# Mutating a minibinder against an ImmA/IrrE family metallo-endopeptidase

The target was an ImmA/IrrE family metallo-endopeptidase from Arthrobacter.

Target sequence: MLLPGALNGLYDKQTHTIYIDPRLDPPTTRATLVHELVHAERGDTACCDAWFHAKQELTVERAAAMRLISTDDLIAGVRETCDDRHLAAWLEVDLDMLNTRIGILTAAERRVIEEEVDRLGRTA

Starting minibinder: MIRIIENPYYISFDLPIKKDGKELPVTIIFMLDDPDDKEEFREQVKVIIAMLEREFEAYEENDN

Nothing here was measured: every structure and outcome came from a computational prediction.

## 1. M31N/F41R

The M31N/F41R variant was predicted to bind less strongly than the starting design, which remained the running best. Binder M31, on strand 2, had rested against target M1, and F41, on helix 2, against target P22. The variant could not be placed reliably, but putting polar side chains at both sites plausibly cost nonpolar packing.

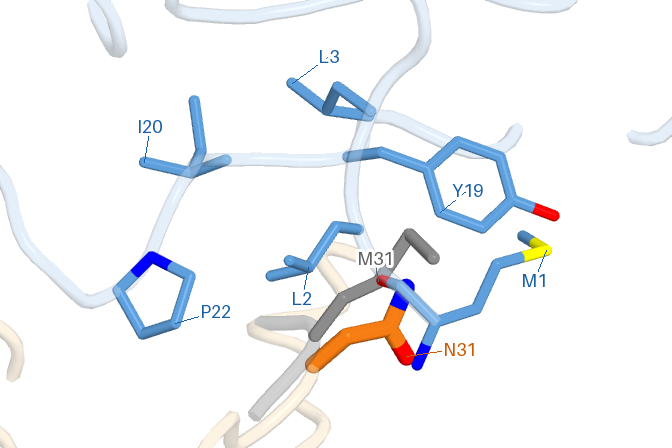
M31N near target M1, Y19 and P22, with the old side chain gray, the new one orange and target residues blue. Dashes in these pictures mark polar contacts in a single prediction; the text follows the consensus of the predictions, so the two can differ.

## 2. L15S/F56P

Benchmarked against the running best, L15S/F56P ranked lower for predicted binding. Binder L15, on strand 1, had touched target L37, while F56, on helix 2, had covered target V34, L37, E41 and R67. No dependable pose emerged. Serine offers little hydrophobic surface and proline disrupts helices, so either mutation could have been responsible.

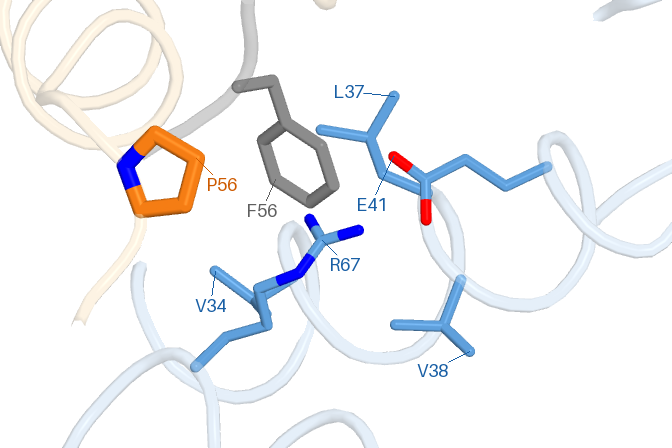
F56P, with the variant laid onto the earlier pose, beside target V34, L37, E41 and R67.

## 3. L15V/I28A

Carrying L15V/I28A, the binder was impaired in modelled binding relative to the running best. Its I28, on strand 2, had sat against target I18 and L33, and its L15 against target L37. Both replacements were shorter and probably left this hydrophobic surface less well covered, although the new arrangement was too uncertain to confirm that.

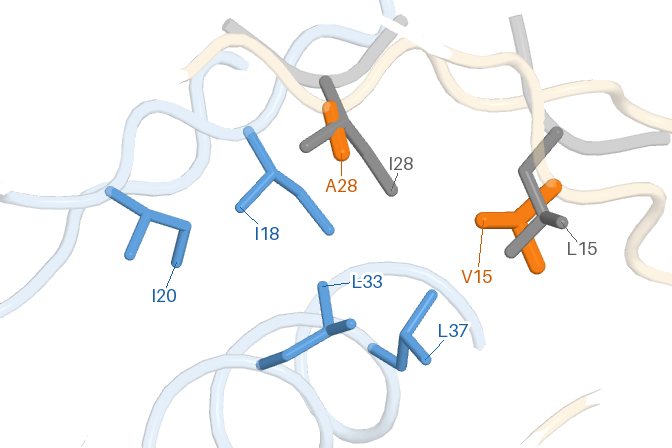
I28A and L15V with target I18, I20, L33 and L37.

## 4. M31I/F56Q

After M31I/F56Q, the computed affinity was lower than the running best's. Binder I31 kept the contact with target M1 and added Y19. Q56, however, found no steady partner where the phenylalanine had packed broadly, and binder L15 came away from target L37. In this background, the lost packing around L37 seemed to outweigh the gain on strand 2.

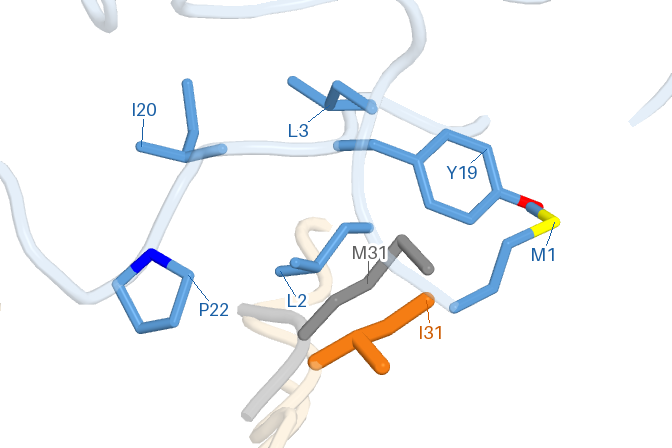
M31I beside target M1, L2 and Y19.

## 5. L15M/T27Y

The L15M/T27Y variant was expected to bind far less strongly than the running best. Binder T27, on strand 2, had made backbone hydrogen bonds to target H16 and I18 and leaned on T17; binder L15 had met target L37. A bulky tyrosine may have disturbed the strand pairing, but there was no trustworthy pose, and the two mutations could not be separated.

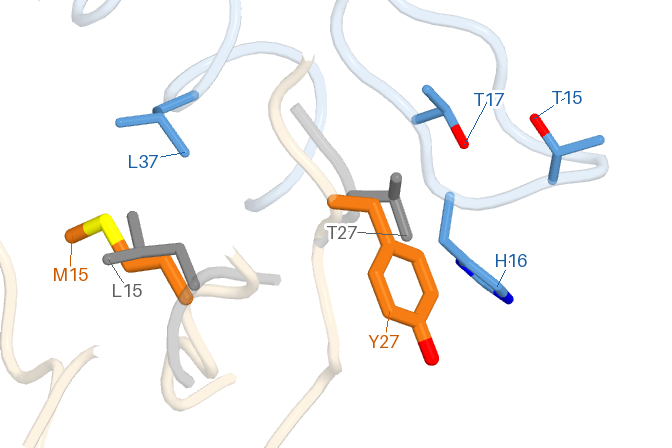
T27Y and L15M with target H16, T17 and L37.

## 6. V26Y/I29W

Set against the running best, V26Y/I29W ranked far lower for predicted binding. On binder strand 2, V26 had contacted target I18 and L37, while I29 lay across target T17 and Y19 and paired its backbone with I18 and I20. The variant's placement was unresolved. Compact, β-branched residues suit a strand, and large aromatics perhaps did not fit this one.

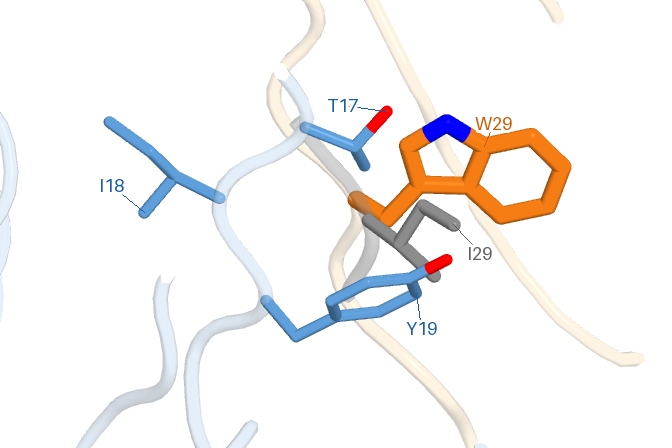
I29W beside target T17, I18 and Y19.

## 7. I48V/E55N

With I48V/E55N, modelled binding was essentially unchanged from the running best, and neither mutation was kept. Both lay on helix 2, and the binder shifted. Its residue 48 moved from target T29 to R30, L33 and V34. Residue 55 exchanged a salt bridge with target R30 for a hydrogen bond to the backbone of target R67 and packing against R67 and S70. Contacts also came and went elsewhere, apparently in rough balance.

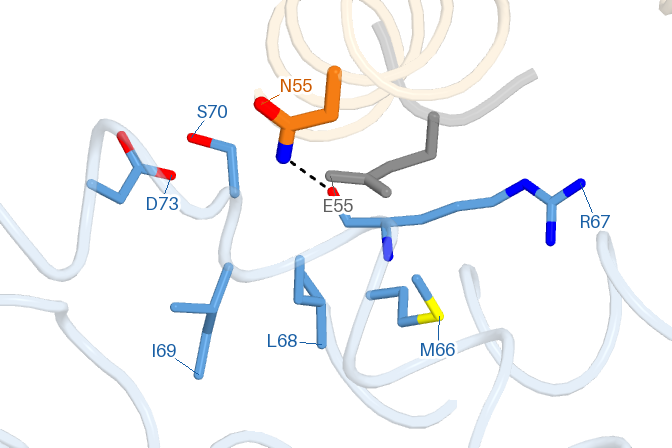
E55N, with the old binder laid onto the new pose, near target R67 and S70.

## 8. V26W/L32M

Following V26W/L32M, the predicted affinity fell far below that of the running best. Binder V26 had nestled against target I18 and L37, whereas loop residue L32 only grazed target P22. No reliable complex resulted. As in design 6, an aromatic at position 26 accompanied a large loss, suggesting limited room there, though neither design tested it alone.

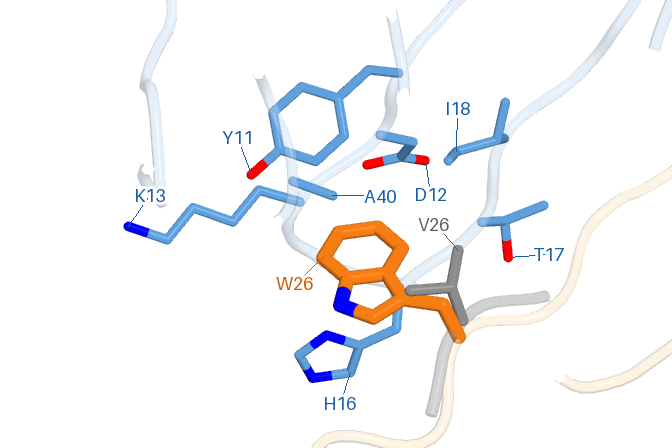
V26W among target Y11, H16, I18 and A40.

## 9. F30W/F56P

In the prediction, F30W/F56P bound much less strongly than the running best. Binder F30, on strand 2, had fitted against target I20 and P22, where the larger indole might have been crowded. Proline again removed the F56 ring and probably strained helix 2. With the pose undetermined, both explanations remained inferences.

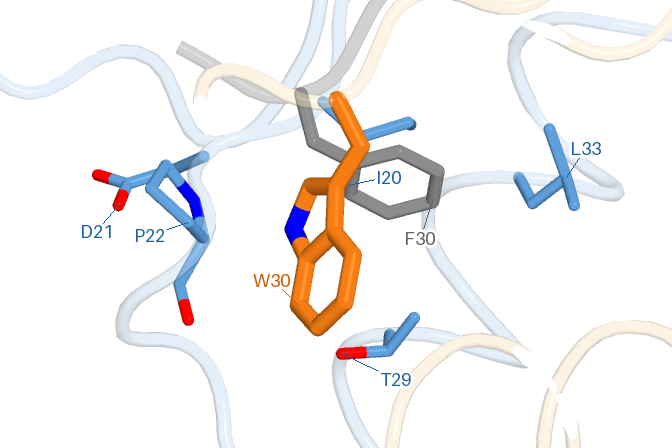
F30W with target I20, P22, T29 and L33.

## 10. I17E/P25L

Compared with the running best, I17E/P25L ranked far lower for computed binding. Binder I17, on strand 1, had only brushed target L37 and E41, and P25, on strand 2, had scarcely reached target H16. Such light contacts did not explain the loss, and the variant lacked a credible pose. Repulsion from target E41 or a change in the binder's fold may have contributed.

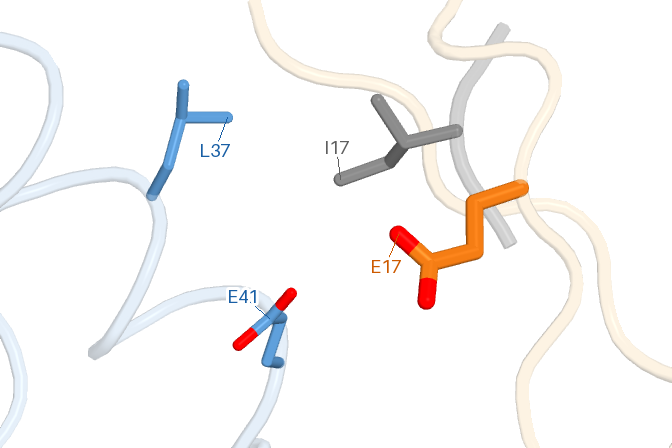
I17E, with the variant laid onto the earlier pose, near target L37 and E41.

## 11. I28L/E55K

Bearing I28L/E55K, the binder was predicted to be weaker than the running best. Its L28 retained the isoleucine's partners, target I18 and L33. The charge reversal at 55 broke the salt bridge to target R30, and the lysine instead met target L68 and paired with D73. That may have been a poor exchange, or leucine may have suited the strand less well.

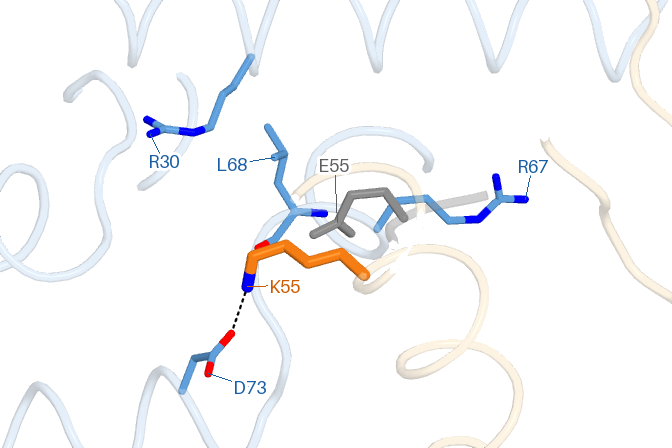
E55K with target R30, L68 and D73.

## 12. L15M/D33A

After L15M/D33A, the computed affinity was higher, and this design became the running best. Binder M15 still lay against target L37, while the alanine at loop position 33 gave up a salt bridge to target R23. Binder F30, I48 and L52 gained target T29, R30 and V34, respectively; binder T27 lost target T17, and M51 lost R30. The loop's salt bridge was evidently dispensable, and better seating on the target helix may have explained the gain, though neither mutation was isolated.

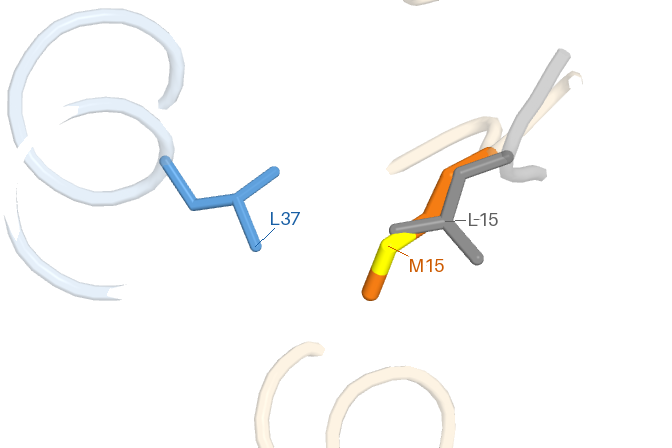
L15M beside target L37.

## 13. M51R/L52V

The M51R/L52V variant was predicted to bind more strongly than the running best, and both helix 2 mutations were carried forward. Binder M51 had been left without a steady partner; R51 formed a salt bridge with target E92 and lay against target R30 despite their like charges. The smaller V52 kept target L33 and V34 and traded L37 for R30.

Binder E55 also paired with target R30, as it had at the start, and binder Y59 reached target M66 and R67. The two glutamates plausibly made the neighboring arginines tolerable.

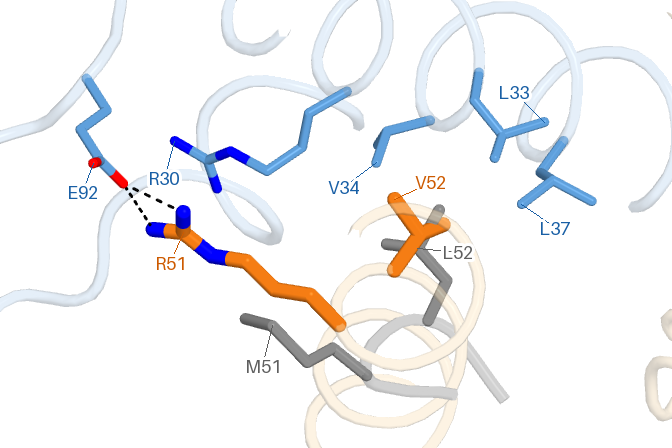
L52V and M51R with target R30, L33, V34 and E92.

## 14. M31I/F56Q

Benchmarked against the running best, M31I/F56Q ranked higher for predicted binding and took its place. Binder residue 31 moved from target M1 to L2 and Y19. At 56, packing against target L37, V38, E41 and R67 gave way to hydrogen bonds with E41 and R67, a natural role for an amide that both donates and accepts.

The same pair had fared worse in design 4, where Q56 had no steady partner. The intervening mutations may have positioned helix 2 so that the glutamine could reach these charged residues.

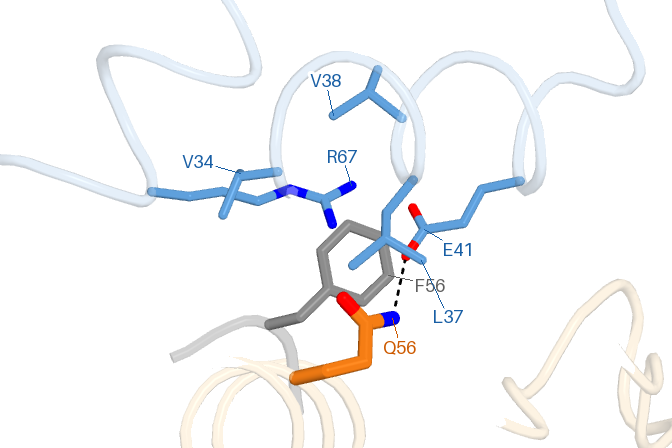
F56Q with target L37, V38, E41 and R67.

## 15. L32M/Y59K

Carrying L32M/Y59K, the binder was impaired in modelled binding relative to the running best. Its loop residue L32 had by now settled against target P22, which methionine only skimmed. On helix 2, K59 still touched target R67 but lacked the tyrosine's hydrogen bond and brought a positive charge toward the arginine. Either change could have accounted for the decline.

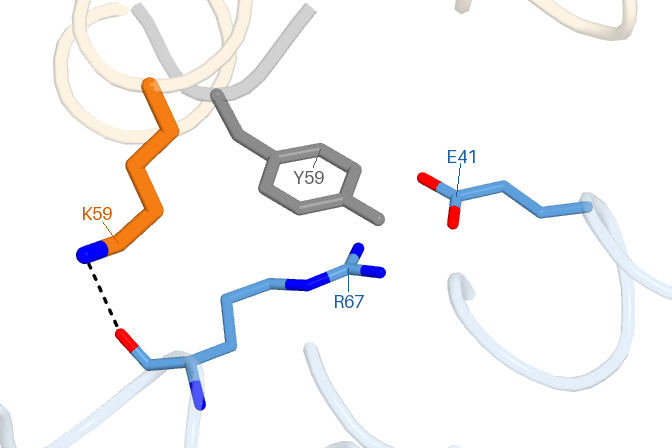
Y59K near target E41 and R67.

## 16. K19R/F41R

After K19R/F41R, the expected affinity was far below the running best's. On binder strand 1, R19 kept the lysine's contact with target E41, added G43 and hydrogen-bonded to the backbone of A40. Binder R41, however, lost the phenylalanine's hold on target P22. The pose shifted, with binder L32 also leaving P22 and I31 leaving target L2. Together with design 1, this suggested that position 41 was better kept nonpolar.

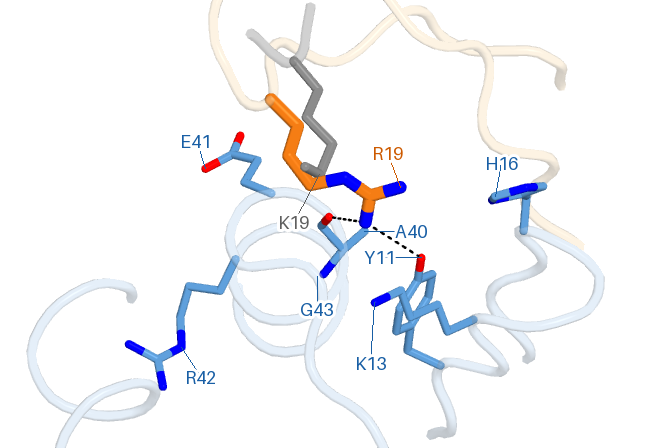
K19R with target A40, E41 and G43.

## 17. I31N/I48T

The I31N/I48T variant was modelled as binding far less strongly than the running best. Binder N31 abandoned target L2 and Y19 for M1, hydrogen-bonding to its backbone. As the pose shifted, T48 kept target R30 and met L33 but lost P26 and T29, and binder M15 left target L37. The new contacts apparently did not repay the hydrophobic packing given up.

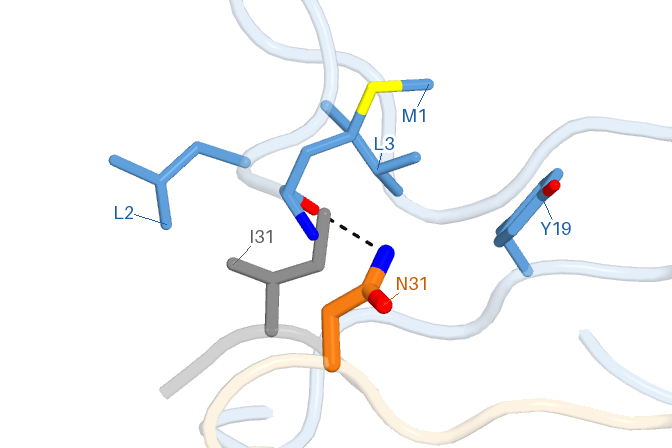
I31N beside target M1, L2 and Y19.

## 18. F30Y/Q56R

Against the running best, F30Y/Q56R ranked far lower for predicted binding. Binder F30 had packed among target I20, P22 and T29, and Q56 had bridged target E41 and R67. The variant could not be positioned with confidence. The added hydroxyl may have been hard to bury, and arginine at 56 may have been too long or repelled by target R67.

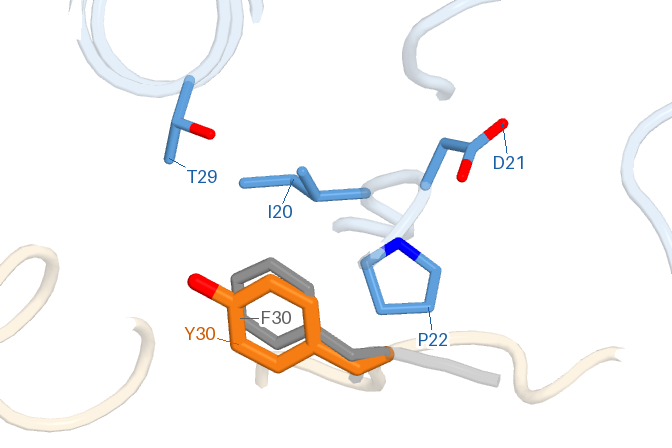
F30Y with target I20, P22 and T29.

## The final design and what the target wants

Design 14 was the best overall, carrying L15M/M31I/D33A/M51R/L52V/F56Q. It ranked far above the start for predicted binding, with a confidently modelled interface.

Final sequence: MIRIIENPYYISFDMPIKKDGKELPVTIIFILADPDDKEEFREQVKVIIARVEREQEAYEENDN

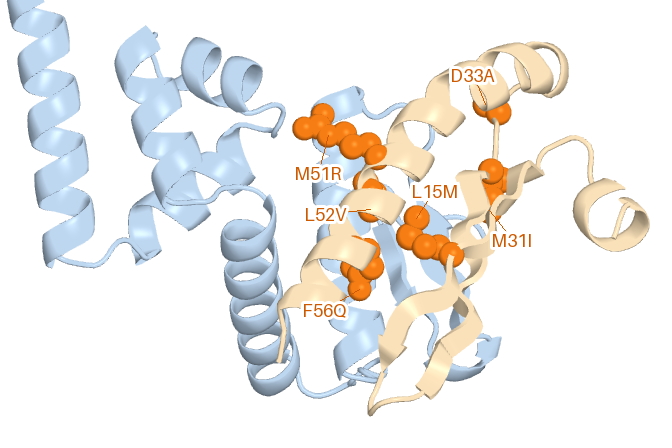
The whole final complex, with the target pale blue, the binder pale orange and side chains that differ from the start as orange spheres.

The predictions favored a binder whose strand 2 paired, through the backbones of T27 and I29, with target H16, I18 and I20. They preferred β-branched side chains from 26 to 29, phenylalanine at 30 and, in the final background, isoleucine at 31. Nonpolar cover came from binder L32 and F41 over target P22, and from M15 over target L37.

On helix 2, they favored hydrophobic I48 and V52 against the target helix around R30, along with matched polar partners: binder R51 with target E92, E55 with R30, Q56 with E41 and R67, and Y59 with R67.

The changes to avoid were aromatics at binder positions 26, 27 and 29, larger rings at 30, shortened side chains at 15 and 28, polar or charged residues at 17, 31, 41 and 48, proline at 56, and positive charges at 55, 56 and 59. Because mutations always came in pairs, these single-position preferences were inferred, and M31I/F56Q showed that a pair disfavored in one background could be favored in another.